# A minibinder against a plant transthyretin/hydroxyisourate hydrolase domain protein

An isoleucine on a target helix sits at the centre of this site, with side chains from two binder helices gathered around it. The target is a transthyretin/hydroxyisourate hydrolase domain-containing protein from Mesangiospermae, and the minibinder has 85 residues. All structures and binding outcomes here are computer predictions, not measurements.

Target sequence: MESGFDEKDFLACCGSTKFAQEMALAAPFASLEQAVAAATDIWFNKVDVSAWLQAFSAHPQIGDSAPSSQSHHQTTSAHFDYNVSFEHPESDVIANDVITHRWSKGEQSTALATATSSSLQELSEWNARYRQKFGFIFIICASGRSTDGILAELKNRYSNRPIVEFEIAAQEQMKVTELRLKKLFTGKAKVSSTSDQYPAVFAKKVEEDRVSIIGGHLTANSENTAGRTSEVRTRTRPPITTHVLDVSRGSPAAGIEVCLEKWEGTQPRPSFGVTYTSGWKILGSSTTDNDGRSGQLLSIVDAVDPGIYRISFNTGKYCPSGFFPYASIVFEIRESQKREHFHVPLLLSPFSFSTYRGS

Starting design: MDEAYRVVYEVLDKMEEEGIDVLIENQFQILDVILRGMRRNAGQAIVIEVEVKDRDGNTIIIIVVLDSRGRVVDIQIVVLPRRRR

Here is the predicted structure of the unmutated complex.
Amino acid sequence: MESGFDEKDFLACCGSTKFAQEMALAAPFASLEQAVAAATDIWFNKVDVSAWLQAFSAHPQIGDSAPSSQSHHQTTSAHFDYNVSFEHPESDVIANDVITHRWSKGEQSTALATATSSSLQELSEWNARYRQKFGFIFIICASGRSTDGILAELKNRYSNRPIVEFEIAAQEQMKVTELRLKKLFTGKAKVSSTSDQYPAVFAKKVEEDRVSIIGGHLTANSENTAGRTSEVRTRTRPPITTHVLDVSRGSPAAGIEVCLEKWEGTQPRPSFGVTYTSGWKILGSSTTDNDGRSGQLLSIVDAVDPGIYRISFNTGKYCPSGFFPYASIVFEIRESQKREHFHVPLLLSPFSFSTYRGS
Amino acid sequence: MDEAYRVVYEVLDKMEEEGIDVLIENQFQILDVILRGMRRNAGQAIVIEVEVKDRDGNTIIIIVVLDSRGRVVDIQIVVLPRRRR
């Protein structure tokens, strides 16, 4: 029973640091079958898009049987514009390549045996086209495939939608990972435990709170300082914001008056079904701009006062023929939430509206 | 992962119907946000907002409403043009 594999061993099976870390946490495994089941679950259910892209970039291109002695290659650039605040020490990532290169050669042995100079040149040309179109290299489990078979599959898959191709590439990666786990467990190769650690490349590990997941490029909207590191900064937005979208036109709703109020009546909460002539205090008002966004409704502060708020929209002025003379949304900010950001948009149609709590 | 791809397919189809040209990186961004939202909120009805930029610098806001089984209830797409003079 072979056990005691560590993160470096799993990294050789799949070039994603997050995958390797999760595997190491799930280790030791009683059998190869158990390891493959864990790897499948981790790969498809626990790691994210950046982990997949990292794993794809760790492969040599199909048909590249020797390490490039000079690699002025275009990186398989991850085109996600994440706000990555990662440590980028000068890291030595070369040591692991010897084992993965040898495994890659074995995996391509049938293709290498059936290759001609013209088929390799054509494969190289198509690999370049593929990478330019999709932003990652062509991934296929090459074991048992001829060069012509690989080329045919590449050409066939080239016509796929990028998102379909991304899913297929991930499925092929798992096949490669399974083959390499088999090699690891049979003792044919064991990765040296020295200097194989890959730094986190795209992993800005922002708190992945439920409320912060909306807007998948959360912190990189200010691109004025390209090359300036995205350091964590004090709050730069008001704690309560809104956005008015005209759903029927598919466009922003400009010129809508917005008013933000806080309940400060003698009761701790406004009673349902009661009309109040006092108790609601206006905190601010604004009119939506050409992008449908309000100005500052509340000062920029690190912590917003907990309480009951009401945001109101002059929908009747914007859409006089619509159903809503105005719309109001009452919401609560609790003490535990006072440092969060609250985005309360209005999705407006003539005879319906919706809202949600965003971040 | 399969449920998130189904949602993304519906989003991309809706964008195509609206005549919106989607960059490849936008497709991966959409998948990432949808996947994270669905994983963290399995079994709940949720609203997912994705904001991306098109080739011309316009902001595209995609609102995806999912029921508690992860099925698409609604997709709304709003294009915010880059400001013009």

That isoleucine is the target's I163, part of a hydrophobic surface that includes V49, W52, P162 and F166. The binder's strands reach another patch around target L245, P252 and Y356. Each design is compared with the parent, meaning the best design so far. The pose shifts each time, so contacts can also change far from an edit.

## 1. F28Y

F28Y, in the binder's second helix, makes the modelled interaction stronger. Like the phenylalanine, the tyrosine rests against target F136 and F166, but it also hydrogen bonds to the backbone of target F134. The hydroxyl probably helps by anchoring a ring that already suits this aromatic patch. The edit is carried forward.

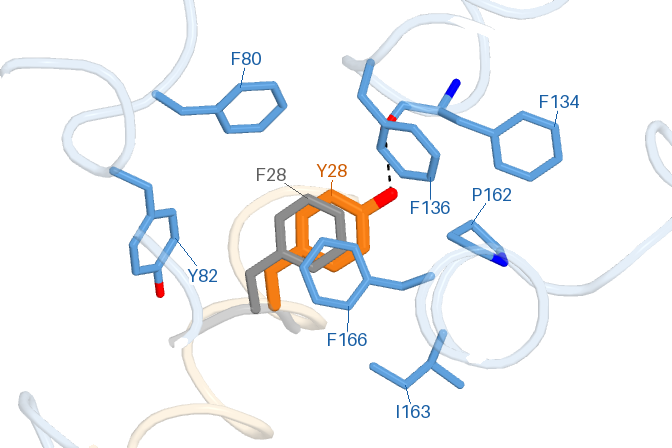
F28Y, with the old side chain in gray, the new one in orange, and target residues including F134, F136 and F166 in blue. The close-ups each come from a single predicted structure, whose polar contacts are dashed; the discussion ignores those that don't recur across predictions.

## 2. D2L and Y5L

Together, D2L and Y5L in the first helix have a large positive predicted effect. Binder D2 sits near the like charge of target E167, whereas L2 packs against E167 and F44. L5 keeps the tyrosine's packing partners, target W52, I163 and E167.

Binder M1 gains a backbone hydrogen bond with target F44 and contact with D48 and V49. Meanwhile, binder R36 loses its salt bridge to target D48, and binder R39 loses its bond to F44 and its packing on N45. Relief of charge repulsion and a better hydrophobic fit are both plausible causes, and this design cannot separate them. Both edits join the parent.

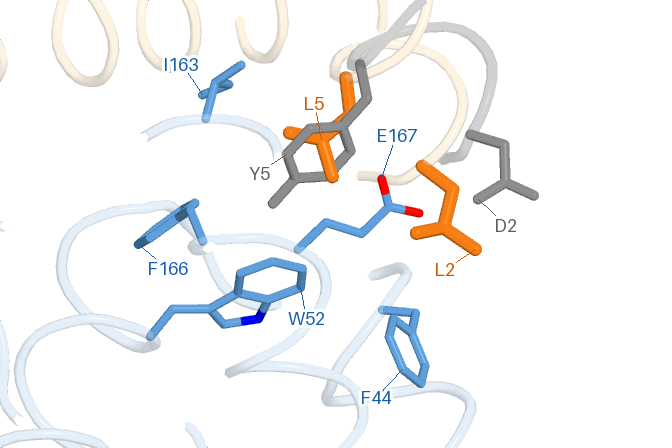
D2L and Y5L with target F44, W52, I163, F166 and E167.

## 3. L31I

The predicted effect of L31I, in the second helix, is neutral. Either isomer lies against target V49, I163 and F166, with some rearrangement of the contacts made by binder L5 and Y28. This hydrophobic spot appears to accept both shapes. The parent keeps L31.

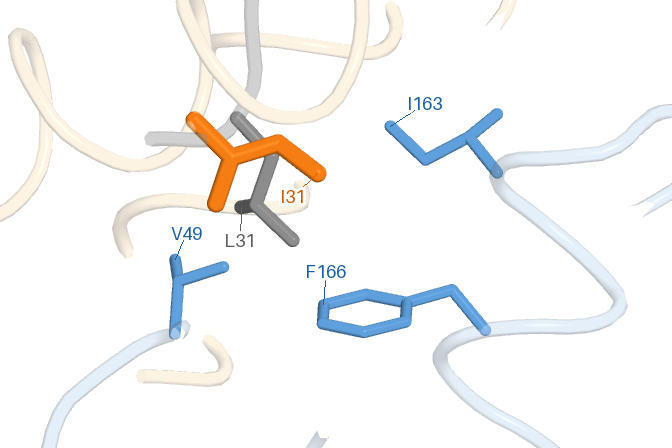
L31I with target V49, I163 and F166.

## 4. G37E and I63V

With G37E and I63V, the modelled interaction stays about the same. In the second helix, G37 has no lasting target contact, and E37 only grazes target S359. On the second strand, shortening I63 to valine exchanges contact with target L347 for Y356, perhaps an even hydrophobic trade. Neither edit is kept.

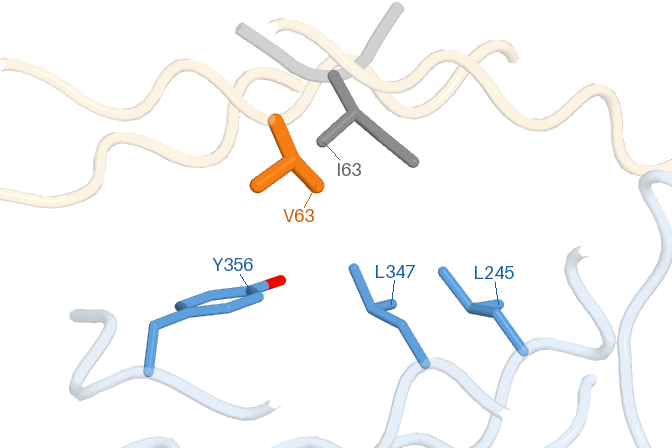
I63V with target L245, L347 and Y356.

## 5. G37L

G37L makes no real difference to the modelled interaction. Neither glycine nor leucine holds a contact with the target from this second-helix position, so the added hydrophobic surface seems to go unused. The parent stands.

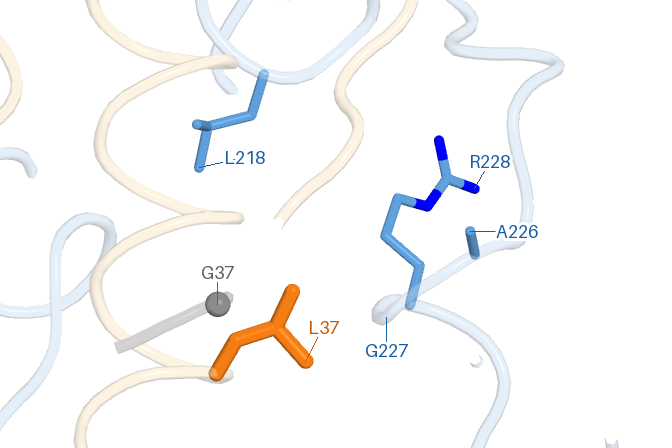
G37L with target L218, A226, G227 and R228.

## 6. L2S and I24K

Combining L2S with I24K has a neutral predicted effect. The small, polar S2 gives up the leucine's contacts with target F44 and E167. In the loop before the second helix, K24 retains the isoleucine's packing against target K133, F134 and P162, adds G135, and hydrogen bonds to the backbone of Q132. Lysine's long hydrocarbon stem can stand in for a hydrophobic residue. The edits may offset each other, or both may matter little. Neither is carried forward.

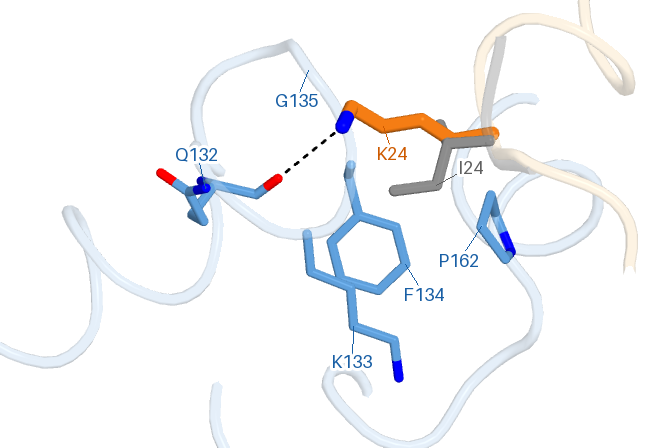
I24K with target Q132, K133, F134, G135 and P162, the old binder laid onto the new pose.

## 7. R39E

The modelled interaction gets weaker with R39E, a charge reversal in the second helix. The arginine hydrogen bonds to the backbone of target N45 and V47 and leans on K46, while the glutamate merely brushes N45. Glutamate is shorter and cannot donate hydrogen bonds to backbone carbonyls, which likely accounts for the loss. R39 stays.

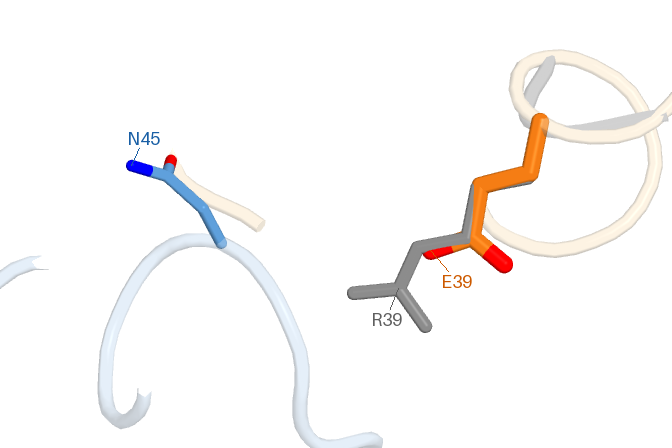
R39E with target N45, the old binder superimposed on the new pose.

## 8. V33A

V33A leaves the modelled interaction essentially unchanged. This second-helix position makes no consistent target contact with either side chain. Binder Q27 loses its packing on target P162, and binder L31 on target I163, without evident cost. The edit is not kept.

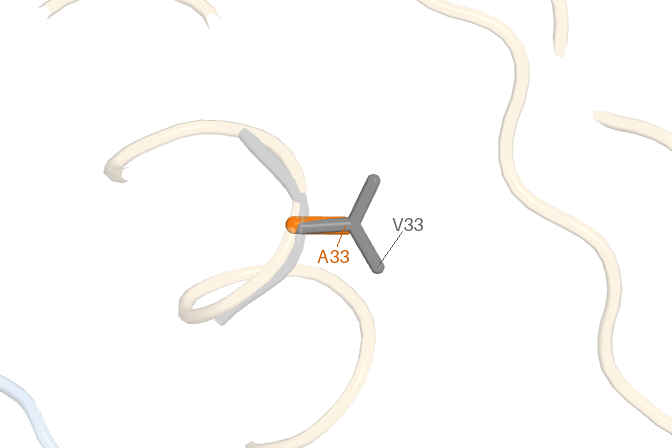
V33A, with the old binder laid onto the new pose and no target residue close enough to draw.

## 9. G37N and V47R

For G37N and V47R together, the predicted effect is negligible. N37, like the glycine, finds no stable partner. On the binder's first strand, V47 packs against target Y356, whereas R47 makes only glancing contact with S354. Binder R83 picks up contact with target D291, which might compensate. The parent is unchanged.

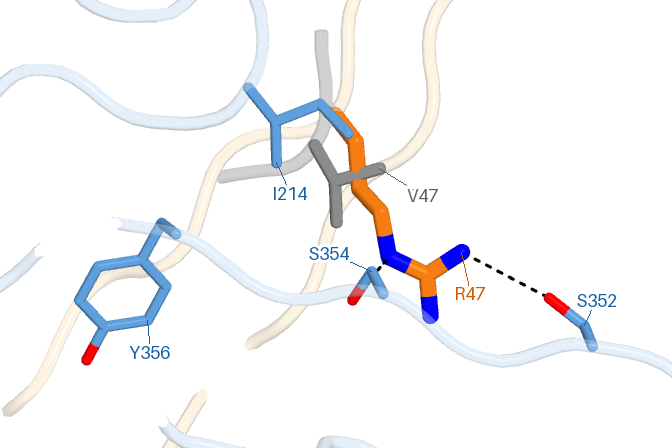
Binder edit V47R with target I214, S352, S354 and Y356.

## 10. E25V

E25V, in the loop before the second helix, has a positive predicted effect. Neither side chain touches the target consistently, so direct contacts do not explain it. Elsewhere, binder L12 gains contact with target R161, and binder L23 and Y28 with target P162, while binder I24 leaves target F134 and Y28 leaves I163. The valine may act indirectly by changing how the loop settles. It is carried forward.

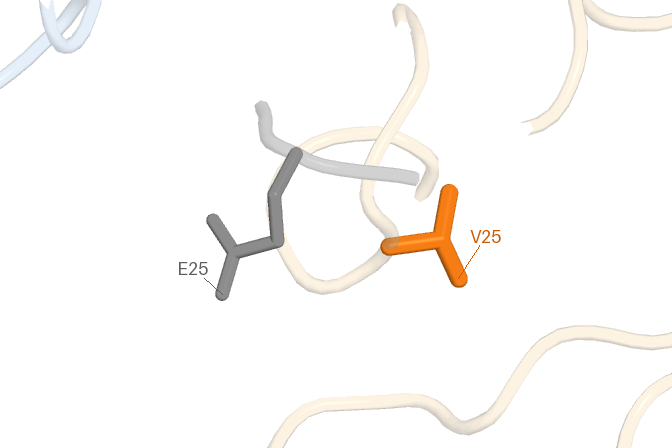
E25V, with the old binder overlaid on the new pose and no target residue near enough to show.

## 11. Y9A and L80M

Pairing Y9A with L80M weakens the modelled interaction. In the first helix, Y9 covers target I163 and V164 and hydrogen bonds to E167; alanine does none of this and scarcely reaches R161. On the third strand, M80 keeps the leucine's contact with target P252 and swaps S251 for D291. Losing the tyrosine looks the likelier cause, but neither edit is tested alone. Both are dropped.

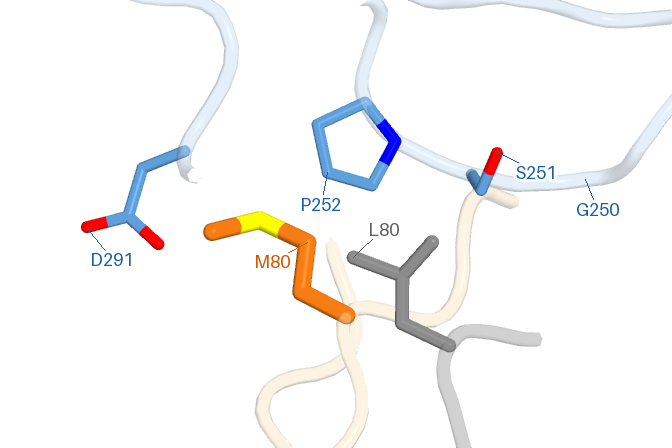
L80M with target G250, S251, P252 and D291.

## 12. R40H

The modelled interaction holds steady with R40H. Unlike its second-helix neighbour R39, binder R40 has no persistent target contact, and the histidine makes none either, which probably explains the tolerance. The parent keeps R40.

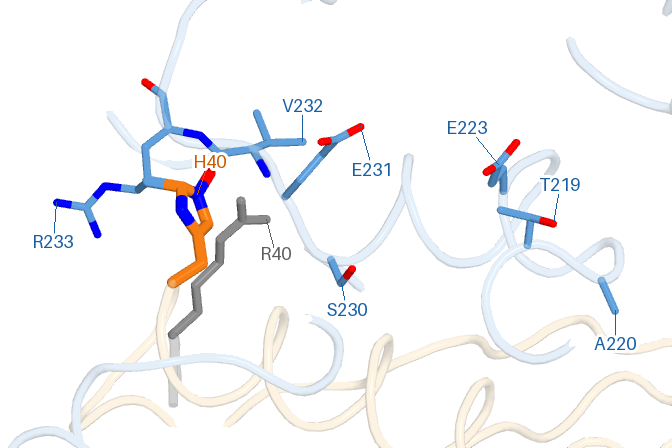
R40H with target residues including T219, E223, E231 and R233.

## 13. L12F

The predicted effect of L12F, in the first helix, is negative. Leucine fits against both target R161 and I163, but phenylalanine retains only I163, and binder V78 comes away from target G250. The larger, rigid ring may fit this spot poorly and nudge the binder aside. L12 stays.

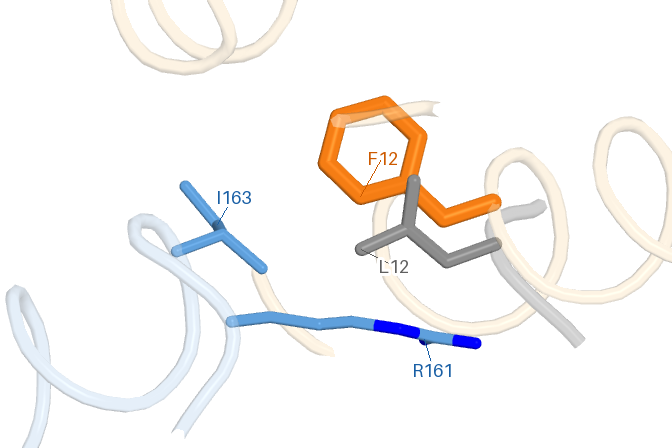
L12F with target R161 and I163.

## 14. L2G and G37E

L2G with G37E leaves the modelled interaction about where it is. G2 loses the leucine's packing against target F44 and E167, and E37 gains no lasting contact. As with serine in design 6, this suggests that the leucine's packing is dispensable. The gain in design 2 may therefore owe more to removing the aspartate, to Y5L, or to both. Neither L2G nor G37E is kept.

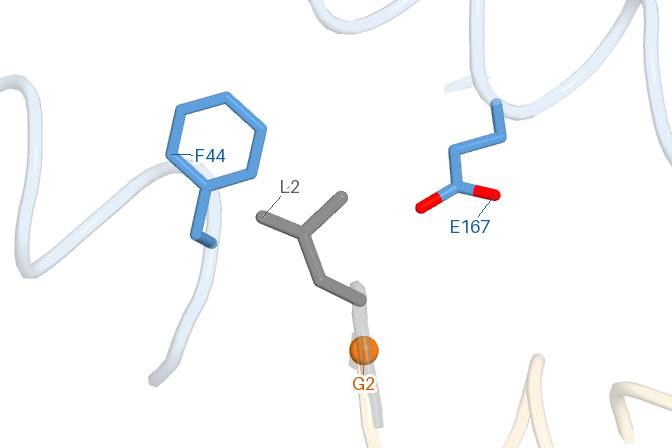
L2G with target F44 and E167.

## The final design and what the target wants

Design 10 is the best overall. It carries D2L, Y5L, E25V and F28Y, and its modelled interaction is far stronger than that of the start.

Final sequence: MLEALRVVYEVLDKMEEEGIDVLIVNQYQILDVILRGMRRNAGQAIVIEVEVKDRDGNTIIIIVVLDSRGRVVDIQIVVLPRRRR

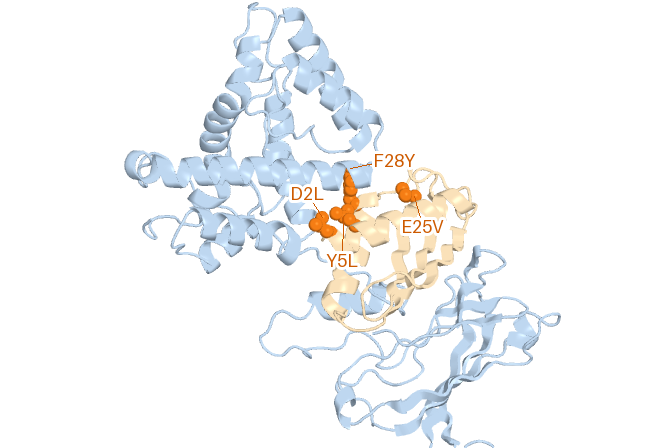
The whole final complex, with the target in pale blue, the binder in pale orange, and side chains that differ from the start as orange spheres.

The predictions favor hydrophobic cover around target I163, supplied by binder L5, V8, Y9, L12 and L31. Position 12 prefers leucine to phenylalanine, while 31 accepts leucine or isoleucine. At 28 they favor tyrosine, which combines aromatic packing with a hydrogen bond to the target backbone, and at 25 valine over glutamate, apparently for indirect reasons.

Around this core, binder R39 supplies a long hydrogen-bond donor for the backbone of target N45 and V47. The final model also has salt bridges from binder D13 and E16 to target R161, R36 to target D48, and R83 to target D291, although no edit tests them directly. Hydrophobic strand residues cover target L245, P252 and Y356.

The predictions argue against glutamate at binder position 39 and, less certainly, against aspartate at 2 or alanine at 9. Positions 33, 37 and 40 make little or no target contact, and the edits tried there bring no predicted benefit.